User: The surface I want to cover belongs to a DUF167 domain-containing protein from Thermithiobacillus. It joins oily and aromatic side chains on strands and a loop to a helix that also carries amide and acidic groups. A nanobody has to bury the greasy part without stranding the polar part. These are the chains, numbered sequentially from the first residue shown.
Target: MSQAAPAPYRWVAGDLILSVHVQPGAKRTQVAGLHAGAVKIRLQARPVEGAANAALIAFLAEQFGLPRKAVQILQGESSREKRLRLRTPAPERVAAVLQSWVLQA
Starting nanobody: QVQLQESGGGLVQPGGSLRLSCAASGDVDSIFLSGWYRQSPGKQRELVATISRDGIAFHVYSVKGRFTISRENAKNAWYLQMNSLKPEDTGVYYCHAILLRFSESWGQGTQVTVSS

The two are predicted to dock like this:
């Protein structure tokens, strides 16, 4: 299979797959549009792997109304470019969150 | 850009049915999430239903069992089959899309009136 440019979000059997670009060290966590096709997220976290990953997981869980264990980093644990799986977020919550993110950008 | 156009609205008696259509044109491959919203007189626009490219549908509680969203990718269209219509379903119905390029598109709206 040829590689395609990443999409920022994709459905897989009821789960939401997100491609994100993380910028740690922000004063507050916020979505800031796209970076190379990934959701750009400025994180309120120290720019070290453990703190940034924990903050990202907490932010996405809160946004999508999920427990933290339902948010899993699939790829890029040591990279600013990450792919995450959000297990079974409520579709109405997904619509609301994505609409909000689009408006902020 | 993606352009959206609704059709199929009208006047119907309580208990009747209507089928709304949304035709999409332009960069239709960029559509991630398709949906229908409605706005009743004096109220804010509210979600009615969504459907993903993979066919995962959601309907808000107030229309579940009565309305069905569907899509037809070959025609770049999605639909809202509205059965058992009630006066409270009266409003302007808008098709809506969230795009992969982090933007959204809205249709112009189609009036649905449910009245004796």
């Amino acid at each position: 299979m040829s590689q395609a440019a990443p999409a920022p979000y994709r459905w897989v059997a009821g789960d939401l797959i997100l491609s994100v670009h993380v910028q740690p060290g922000a004063k507050r966590t916020q979505v800031a549009g796209l970076h190379a096709g990934a959701v750009k997220i400025r994180l309120q976290a120290r720019p070290v792997e453990g703190a940034a990953n924990a903050a990202l997981i907490a932010f996405l869980a809160e946004q999508f109304g999920l427990p933290r264990k339902a948010v899993q980093i699939l790829q890029g644990e040591s990279s600013r470019e990450k792919r995450l799986r959000l297990r079974t977020p409520a579709p109405e919550r997904v619509a609301a969150v994505l609409q909000s993110w689009v408006l902020q950008a | 850009q993606v352009q959206l156009q609704e059709s199929g609205g009208g006047l119907v008696q309580p208990g009747g049915s209507l089928r709304l259509s949304c035709a999409a044109s332009g960069d239709v491959d960029s559509i991630f999430l398709s949906g229908w919203y409605r706005q009743s007189p004096g109220k804010q626009r509210e979600l009615v239903a969504t459907i993903s490219r993979d066919g995962i549908a959601f309907h808000v509680y107030s229309v579940k069992g009565r309305f069905t969203i569907s899509r037809e990718n070959a025609k770049n269209a999605w639909y809202l089959q509205m059965n058992s219509l009630k006066p409270e379903d009266t409003g302007v119905y808008y098709c809506h899309a969230i795009l992969l390029r982090f933007s959204e598109s809205w249709g112009q709206g189609t009036q649905v009136t449910v009245s004796s």
How does the starting design handle that problem?

Model: Everything here, structures and binding effects alike, comes from computational prediction, and no experimental measurement stands behind it. In the starting model, binder F32 (CDR1) and I98 and F102 (CDR3) cover target Y9 and its oily neighbors, including L98 on the helix. Binder S52 and I56 (CDR2) rest against target W11, while binder F58 (CDR2) and L47 (framework) lie along target E92. For the polar part, binder Y37 and E104 hydrogen-bond to target Q99, and the backbone of binder L99 hydrogen-bonds to target Y9.

User: Begin with F58W, in CDR2. It exchanges one aromatic ring for a larger one. What happens?

Model: F58W is predicted to be deleterious, so the starting design remains the running best. F58 sits against target P91 and E92, at the edge of the helix. With tryptophan there, the model finds no dependable placement for the nanobody. The larger side chain may be too bulky for this edge, though without a reliable pose that is only an inference.

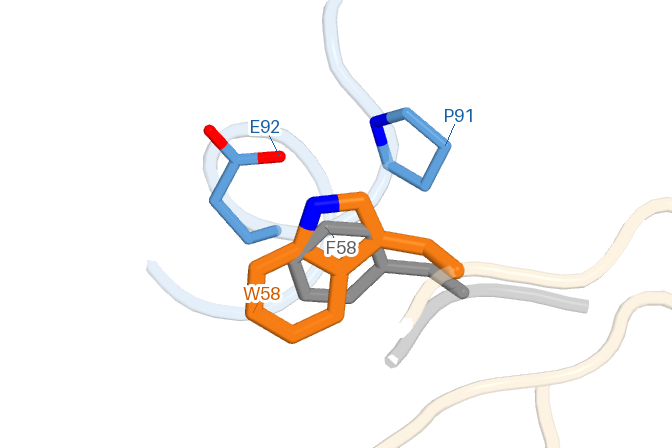
Close-up of F58W beside target P91 and E92, with the old side chain in gray, the new one in orange and the target's residues in blue. In every panel, a dashed line is a polar contact in that particular model; some don't hold up in repeat predictions, and the text doesn't count them.

User: Next, three CDR3 mutations together: H96T, F102V and S103Q. How does this variant compare?

Model: It is far inferior by the score, and the starting design stays in place. F102 is the center of the original CDR3 contact, reaching target Y9, V31, G33, L34, V39, W101, V102 and A105. H96 lies near target Q99, and S103 grazes target V102. No trustworthy pose survives the change. Valine offers much less surface than phenylalanine, which may contribute, but the three mutations came together and none can be blamed alone.

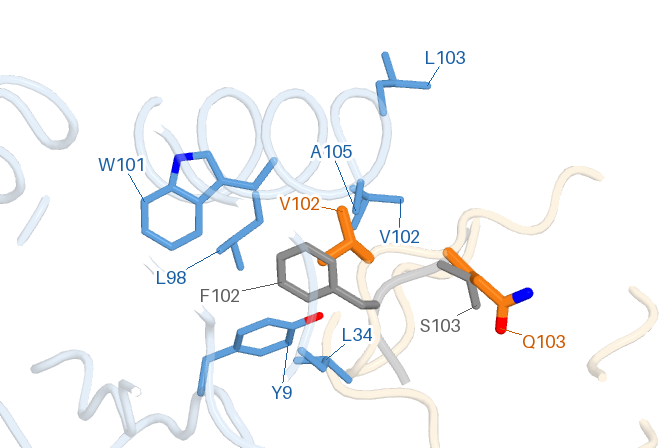
Close-up of F102V and S103Q, with the variant laid onto the earlier design's pose, near target Y9, L34, L98, W101, V102, L103 and A105.

User: What about a much smaller change, I98V, also in CDR3?

Model: I98V is strongly disfavored by the calculation, and the running best is unchanged. Binder I98 fits against target Y9 and L98, so it helps connect strand to helix. Valine is equally nonpolar but one carbon smaller, and the predicted binding mode is no longer reliable. The likely lesson is that this spot depends on size as well as oiliness.

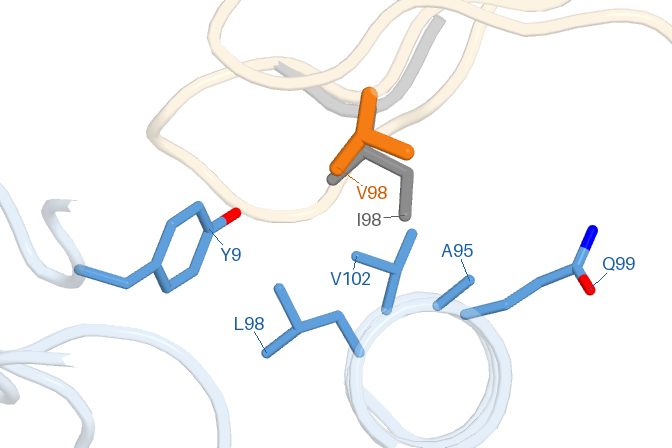
Close-up of I98V, with the variant laid onto the earlier design's pose, near target Y9, A95, L98, Q99 and V102.

User: D54Y puts an aromatic ring in CDR2 where there is an acid. Does target W11, close by, welcome it?

Model: No: the variant is predicted to be strongly deleterious and is not carried forward. D54 makes only a glancing approach to target W11, so little direct contact is at stake. Even so, the tyrosine version has no pose the model trusts. The swap removes a negative charge and adds bulk, but the contacts don't show which of these matters.

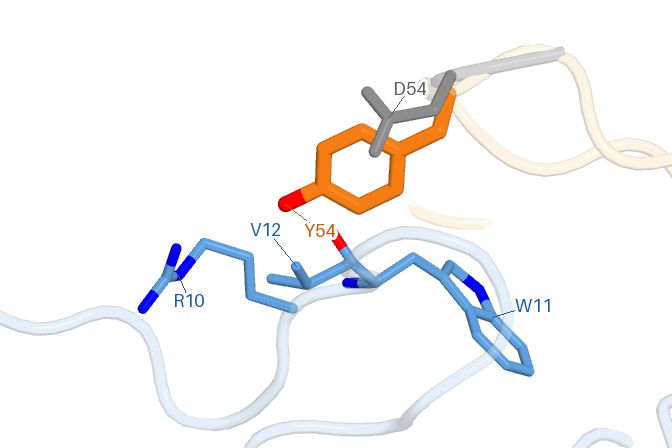
Close-up of D54Y, with the variant laid onto the earlier design's pose, near target R10, W11 and V12.

User: S103I replaces a small polar CDR3 residue with an oily, branched one. How does it fare?

Model: It falls far below the running best, which stays as it was. S103 only skims target V102, and on paper isoleucine could offer that valine more nonpolar surface. The prediction doesn't bear this out, and the placement becomes unreliable. Isoleucine is bulkier than serine and lacks its hydroxyl, so a small residue may be needed here.

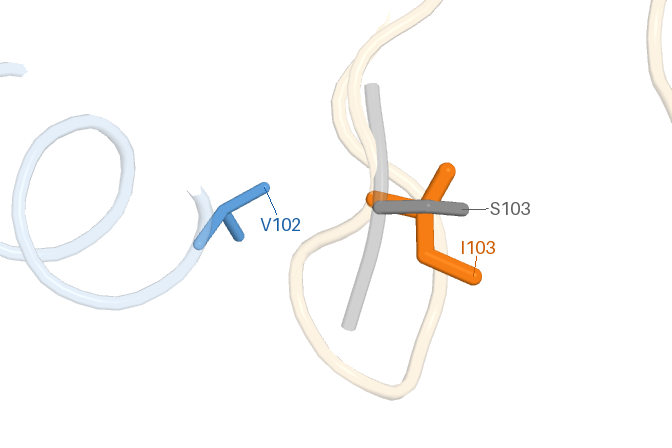
Close-up of S103I, with the variant laid onto the earlier design's pose, near target V102.

User: Now a set of conservative swaps: L33I in CDR1, with R101K and E104Q in CDR3.

Model: This variant is superior by the score and becomes the running best. I33 keeps the contact with target A95 that L33 had, and K101, like R101, stays at the fringe of target L34. Q104 still lies against target V102 but gives up E104's hydrogen bond to target Q99. Elsewhere, binder F32 gains target L16 and binder I98 gains target A95. Those added nonpolar contacts may explain the gain, but the mutations can't be credited separately.

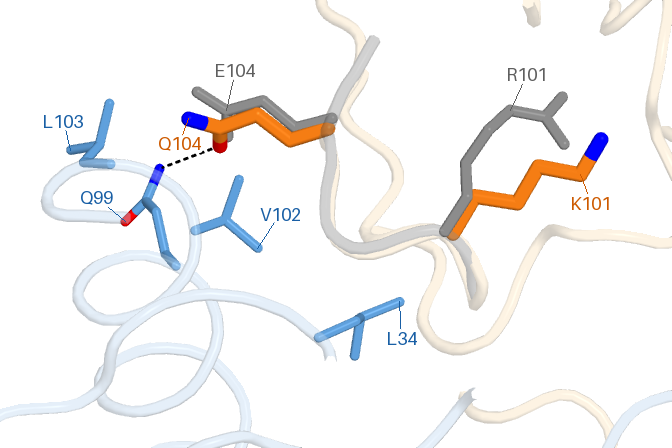
Close-up of E104Q and R101K near target L34, Q99, V102 and L103.

User: On that new background, try S52D and I56G in CDR2 with K101R in CDR3. What does the calculation say?

Model: It strongly disfavors the combination, so the running best keeps S52, I56 and K101. Both S52 and I56 rest against target W11, and K101 is only near target L34. The variant has no convincing pose. I56G strips away a whole nonpolar side chain and S52D introduces a charge beside an aromatic ring, so a weakened hold on W11 is a reasonable guess. The trial doesn't separate the three.

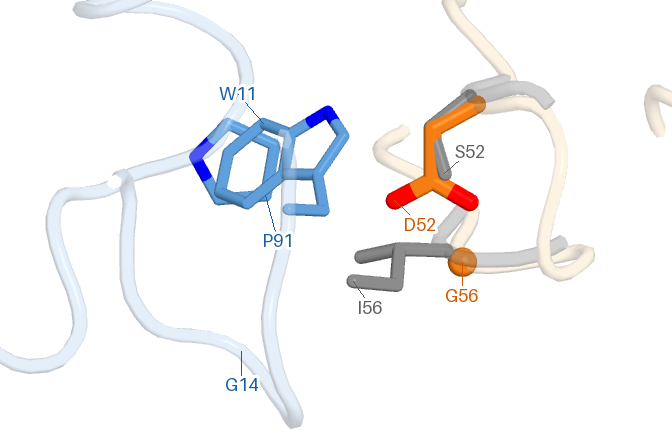
Close-up of S52D and I56G, with the variant laid onto the earlier design's pose, near target W11, G14 and P91.

User: Return to position 54 with D54A, which trims the acid instead of enlarging it.

Model: D54A is predicted to be strongly deleterious as well, and the running best stands. Again D54 has only slight contact with target W11, and again the placement can't be trusted. Alanine is smaller than aspartate and tyrosine is larger, yet both fail. What the two share is the loss of the negative charge, which may therefore matter, although the listed contacts don't reveal how.

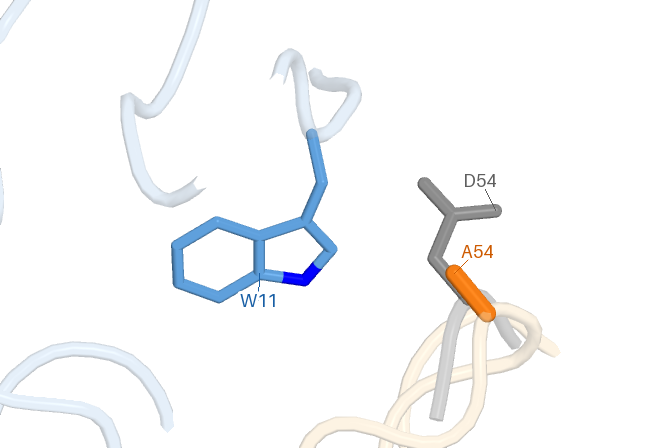
Close-up of D54A, with the variant laid onto the earlier design's pose, near target W11.

User: Three CDR3 mutations next: I98L, L100V and F102N.

Model: The variant is far inferior by the score and is set aside. In the running best, binder I98 touches target A95, L98 and Q99, L100 touches target Y9, and F102 fills the broad, mostly oily area around target L34 and W101. No reliable pose remains. Asparagine puts a polar amide where a large nonpolar ring was, a plausible source of trouble, but the other two changes leave the cause open.

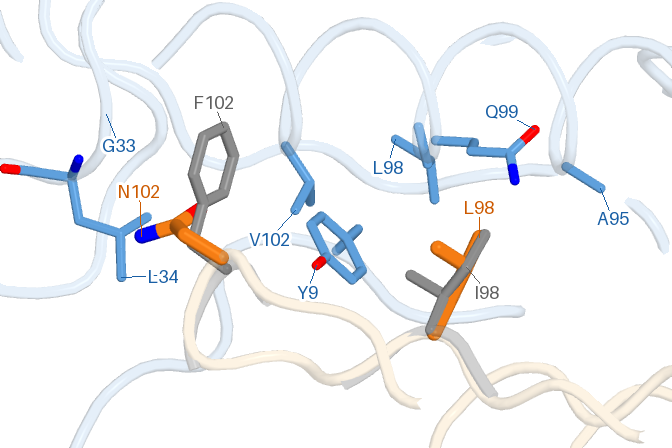
Close-up of F102N and I98L, with the variant laid onto the earlier design's pose, near target Y9, G33, L34, A95, L98, Q99 and V102.

User: And S103P, which places a rigid residue in CDR3?

Model: S103P is strongly disfavored, and the running best still has serine. The old contact is just a light brush with target V102, so its loss hardly accounts for so large a drop. Proline restricts the backbone and is bulkier than serine, and either could disturb the loop. The model gives no dependable pose to decide between them.

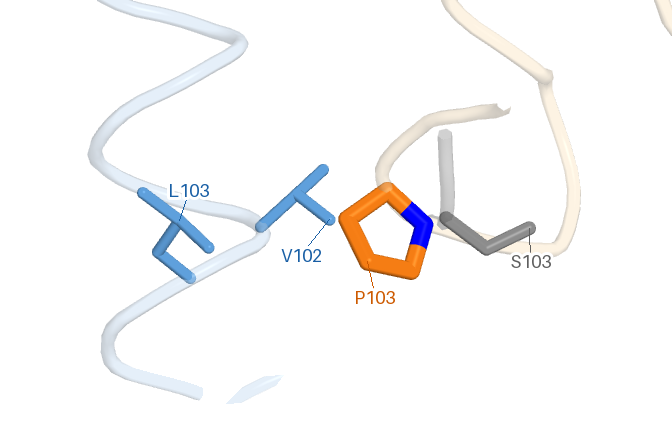
Close-up of S103P, with the variant laid onto the earlier design's pose, near target V102 and L103.

User: F102Y keeps the ring in CDR3 and adds only a hydroxyl. Is that tolerated?

Model: Not according to the prediction, which puts it far below the running best. F102 is surrounded mainly by nonpolar target residues, among them V31, L34, V39, W101, V102 and A105. Tyrosine keeps the aromatic surface, but its hydroxyl is polar and may be costly to bury there. Confidence in the binding mode is lost.

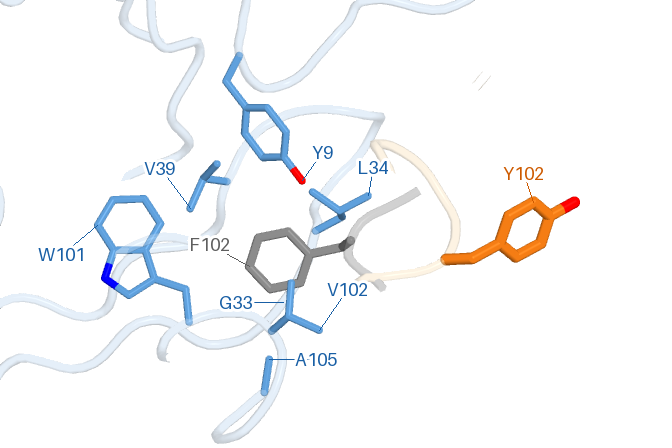
Close-up of F102Y, with the variant laid onto the earlier design's pose, near target Y9, G33, L34, V39, W101, V102 and A105.

User: S103I was first judged against the starting design. What does it do in the current background, with I33, K101 and Q104?

Model: It is again predicted to be strongly deleterious, and S103 stays. The serine still only grazes target V102, and isoleucine still leaves the complex without a trustworthy arrangement. The changed background doesn't rescue it, which fits the idea that bulk is unwelcome at this position.

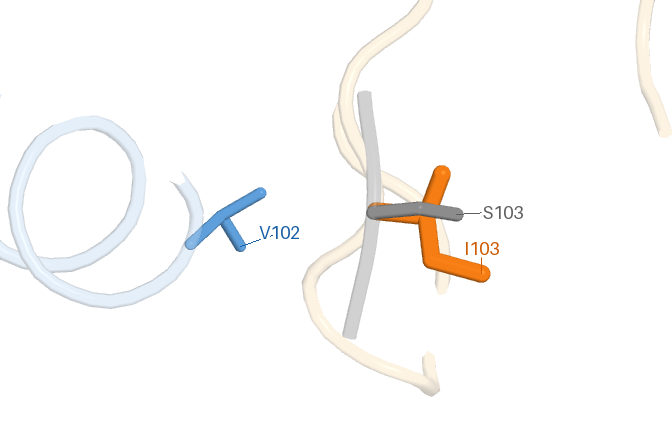
Close-up of S103I in the newer background, with the variant laid onto the earlier design's pose, near target V102.

User: Try R53G in CDR2 with L99R and L100F in CDR3.

Model: This variant ranks far below the running best, so none of its mutations is kept. R53 has no steady contact with the target. L99 offers a backbone hydrogen bond to target Y9, and the side chain of L100 lies against the same tyrosine. The new pose is unreliable. L99R brings a charge into an oily stretch of CDR3, which may hurt, but the combination can't single it out.

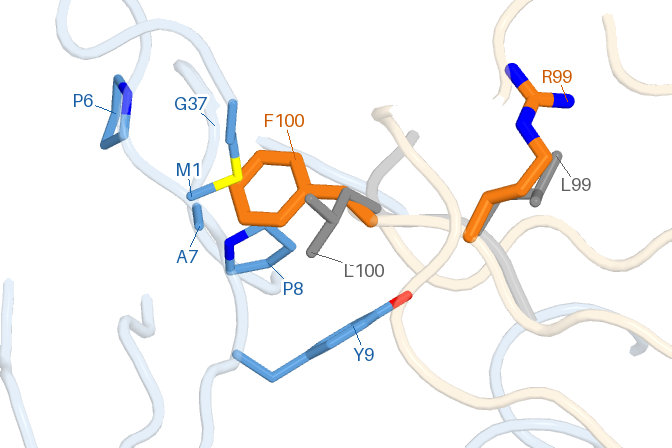
Close-up of L100F and L99R, with the variant laid onto the earlier design's pose, near target M1, P6, A7, P8, Y9 and G37.

User: What if CDR2 becomes oilier, with S52L and R53I, while L100I reshapes CDR3?

Model: The calculation strongly disfavors it, and the running best is retained. This time there are new contacts to read. L52 leaves target W11 for Y9 and L98, I53 comes close to target A7 and Y9, and I100 moves from target Y9 to A5 and L34. Meanwhile binder L47 loses target E92, F58 loses P91 and I98 loses A95. Extra oily surface seems not to repay the lost contacts along the helix, though the three mutations can't be untangled.

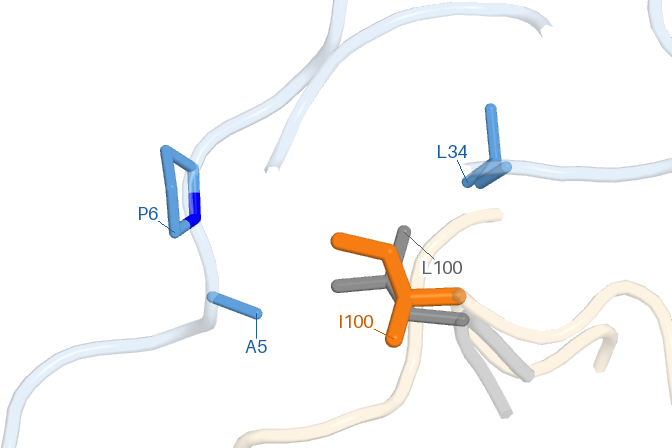
Close-up of L100I, with the old binder laid onto the new pose, near target A5, P6 and L34.

User: Q104S shortens a polar CDR3 side chain. Better or worse?

Model: Better: Q104S is predicted to be beneficial and joins the running best. Q104 lies against target V102, whereas S104 gives up that contact and hydrogen-bonds to target Q99. Binder H96 gains a hydrogen bond to Q99 too. Since this mutation stands alone, the gain belongs to it, and satisfying the polar Q99 is a likely reason.

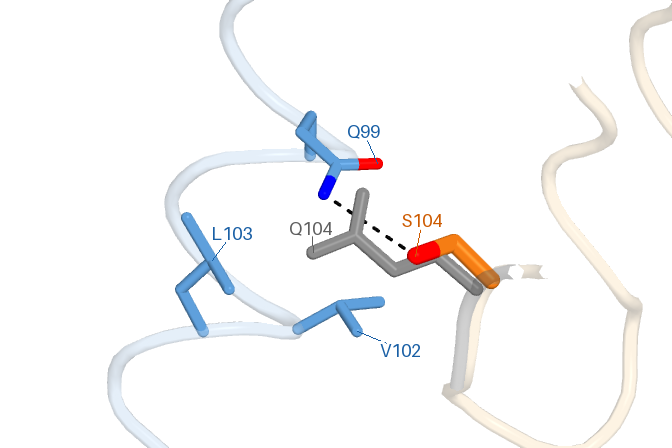
Close-up of Q104S near target Q99, V102 and L103.

User: At position 33 in CDR1, I33F offers a larger oily side chain. What follows?

Model: I33F is far inferior by the score, and I33 remains. The isoleucine sits lightly among target W11, V94, A95 and L98. F33 does settle against A95, but its neighbor F32 shifts, gaining target A7 while losing W11, L16 and L98. The larger ring probably crowds F32 out of a better position.

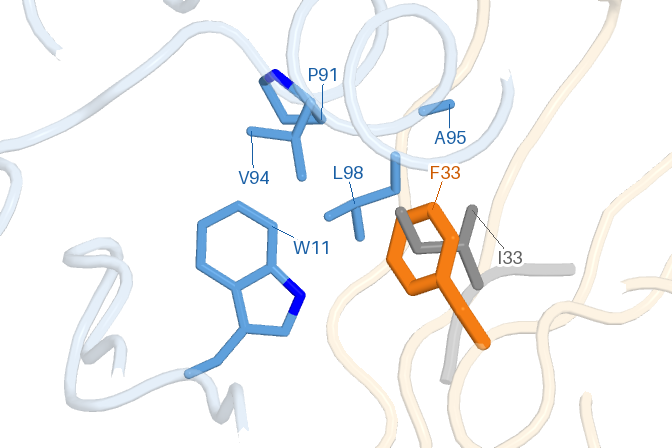
Close-up of I33F near target W11, P91, V94, A95 and L98.

User: Position 102 again, now with F102L: nonpolar, but smaller and without a ring.

Model: F102L is superior by the score and becomes the running best. L102 keeps target Y9, G33, L34 and W101 but lets go of V31, V39, V102 and A105. Its backbone gains a hydrogen bond to target Y9, as does that of binder L99, while binder F58 loses target P91. The backbone bonds may compensate for the smaller oily contact, although the contacts alone don't settle why the balance is favorable.

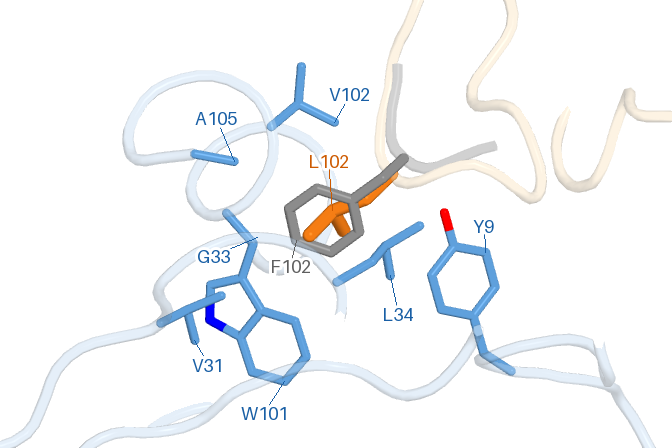
Close-up of F102L near target Y9, V31, G33, L34, W101, V102 and A105.

User: One more combination: F32Y in CDR1, I56L in CDR2 and L100T in CDR3.

Model: It is predicted to be strongly deleterious, so the running best is unchanged. F32 covers target Y9, R10, W11, L16 and L98, L100 lies against Y9, and I56 is just within reach of target G14 and P91. The variant has no credible pose. F32Y and L100T both add polarity to oily contacts, which may be the problem, but no single mutation is isolated.

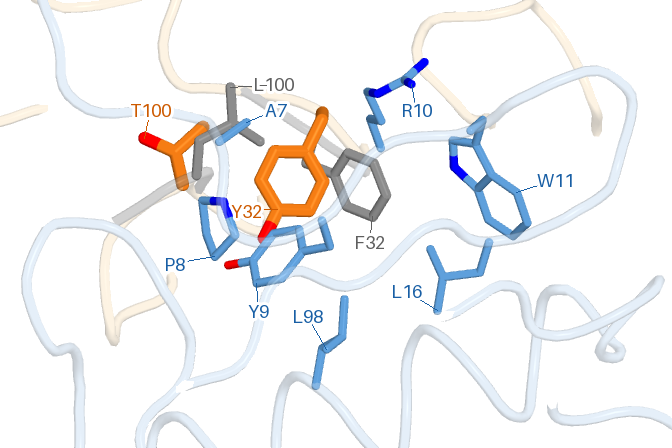
Close-up of F32Y and L100T, with the variant laid onto the earlier design's pose, near target A7, P8, Y9, R10, W11, L16 and L98.

User: Which design comes out on top, then, and how does it differ from the start?

Model: The overall best is the F102L variant, which carries L33I, R101K, F102L and E104S relative to the start. It is predicted to be far better than the starting design, with a confident modelled interface.
Final nanobody: QVQLQESGGGLVQPGGSLRLSCAASGDVDSIFISGWYRQSPGKQRELVATISRDGIAFHVYSVKGRFTISRENAKNAWYLQMNSLKPEDTGVYYCHAILLKLSSSWGQGTQVTVSS

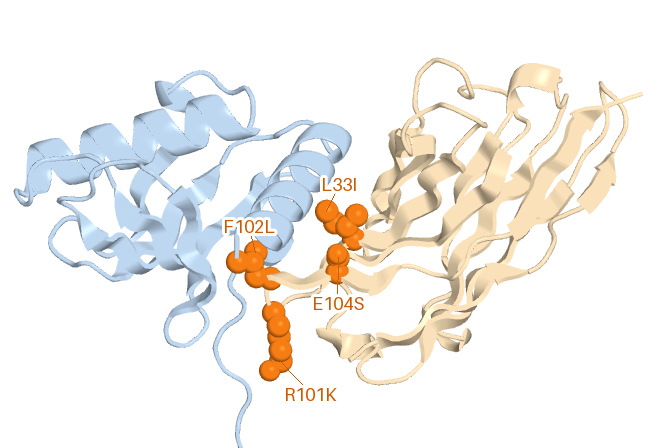
The whole final complex, with the target in pale blue, the binder in pale orange and the side chains that differ from the start as orange spheres.

User: What does this target want from a binder?

Model: The predictions favor a snug, nonpolar core with a few well-placed polar contacts. In CDR1, F32 covers target Y9, W11 and L98, and position 33 suits isoleucine, since phenylalanine there disturbs F32. In CDR3, I98 should keep its full size against target A95 and L98: valine alone fails, and leucine fails in a combination. Position 102 wants a nonpolar side chain, with leucine favored over phenylalanine and tyrosine disfavored. L100 belongs against target Y9; every replacement tried there fails, but always alongside other mutations.

The polar needs are narrower. Serine at 104, with H96, answers target Q99, while the backbones of L99 and L102 hydrogen-bond to target Y9. At the helix edge, F58 and L47 lie along target E92, and tryptophan at 58 is disfavored.

Some positions matter more than their contacts suggest. S103 is best left small, as isoleucine and proline both fail there, and D54 is best left acidic, as alanine and tyrosine both fail. The evidence on S52, R53 and I56 comes only from combinations, so keeping them is the cautious reading. Above all, the predictions advise against adding bulk or oiliness simply because a neighboring target residue is oily: what counts is whether the surrounding contacts hold.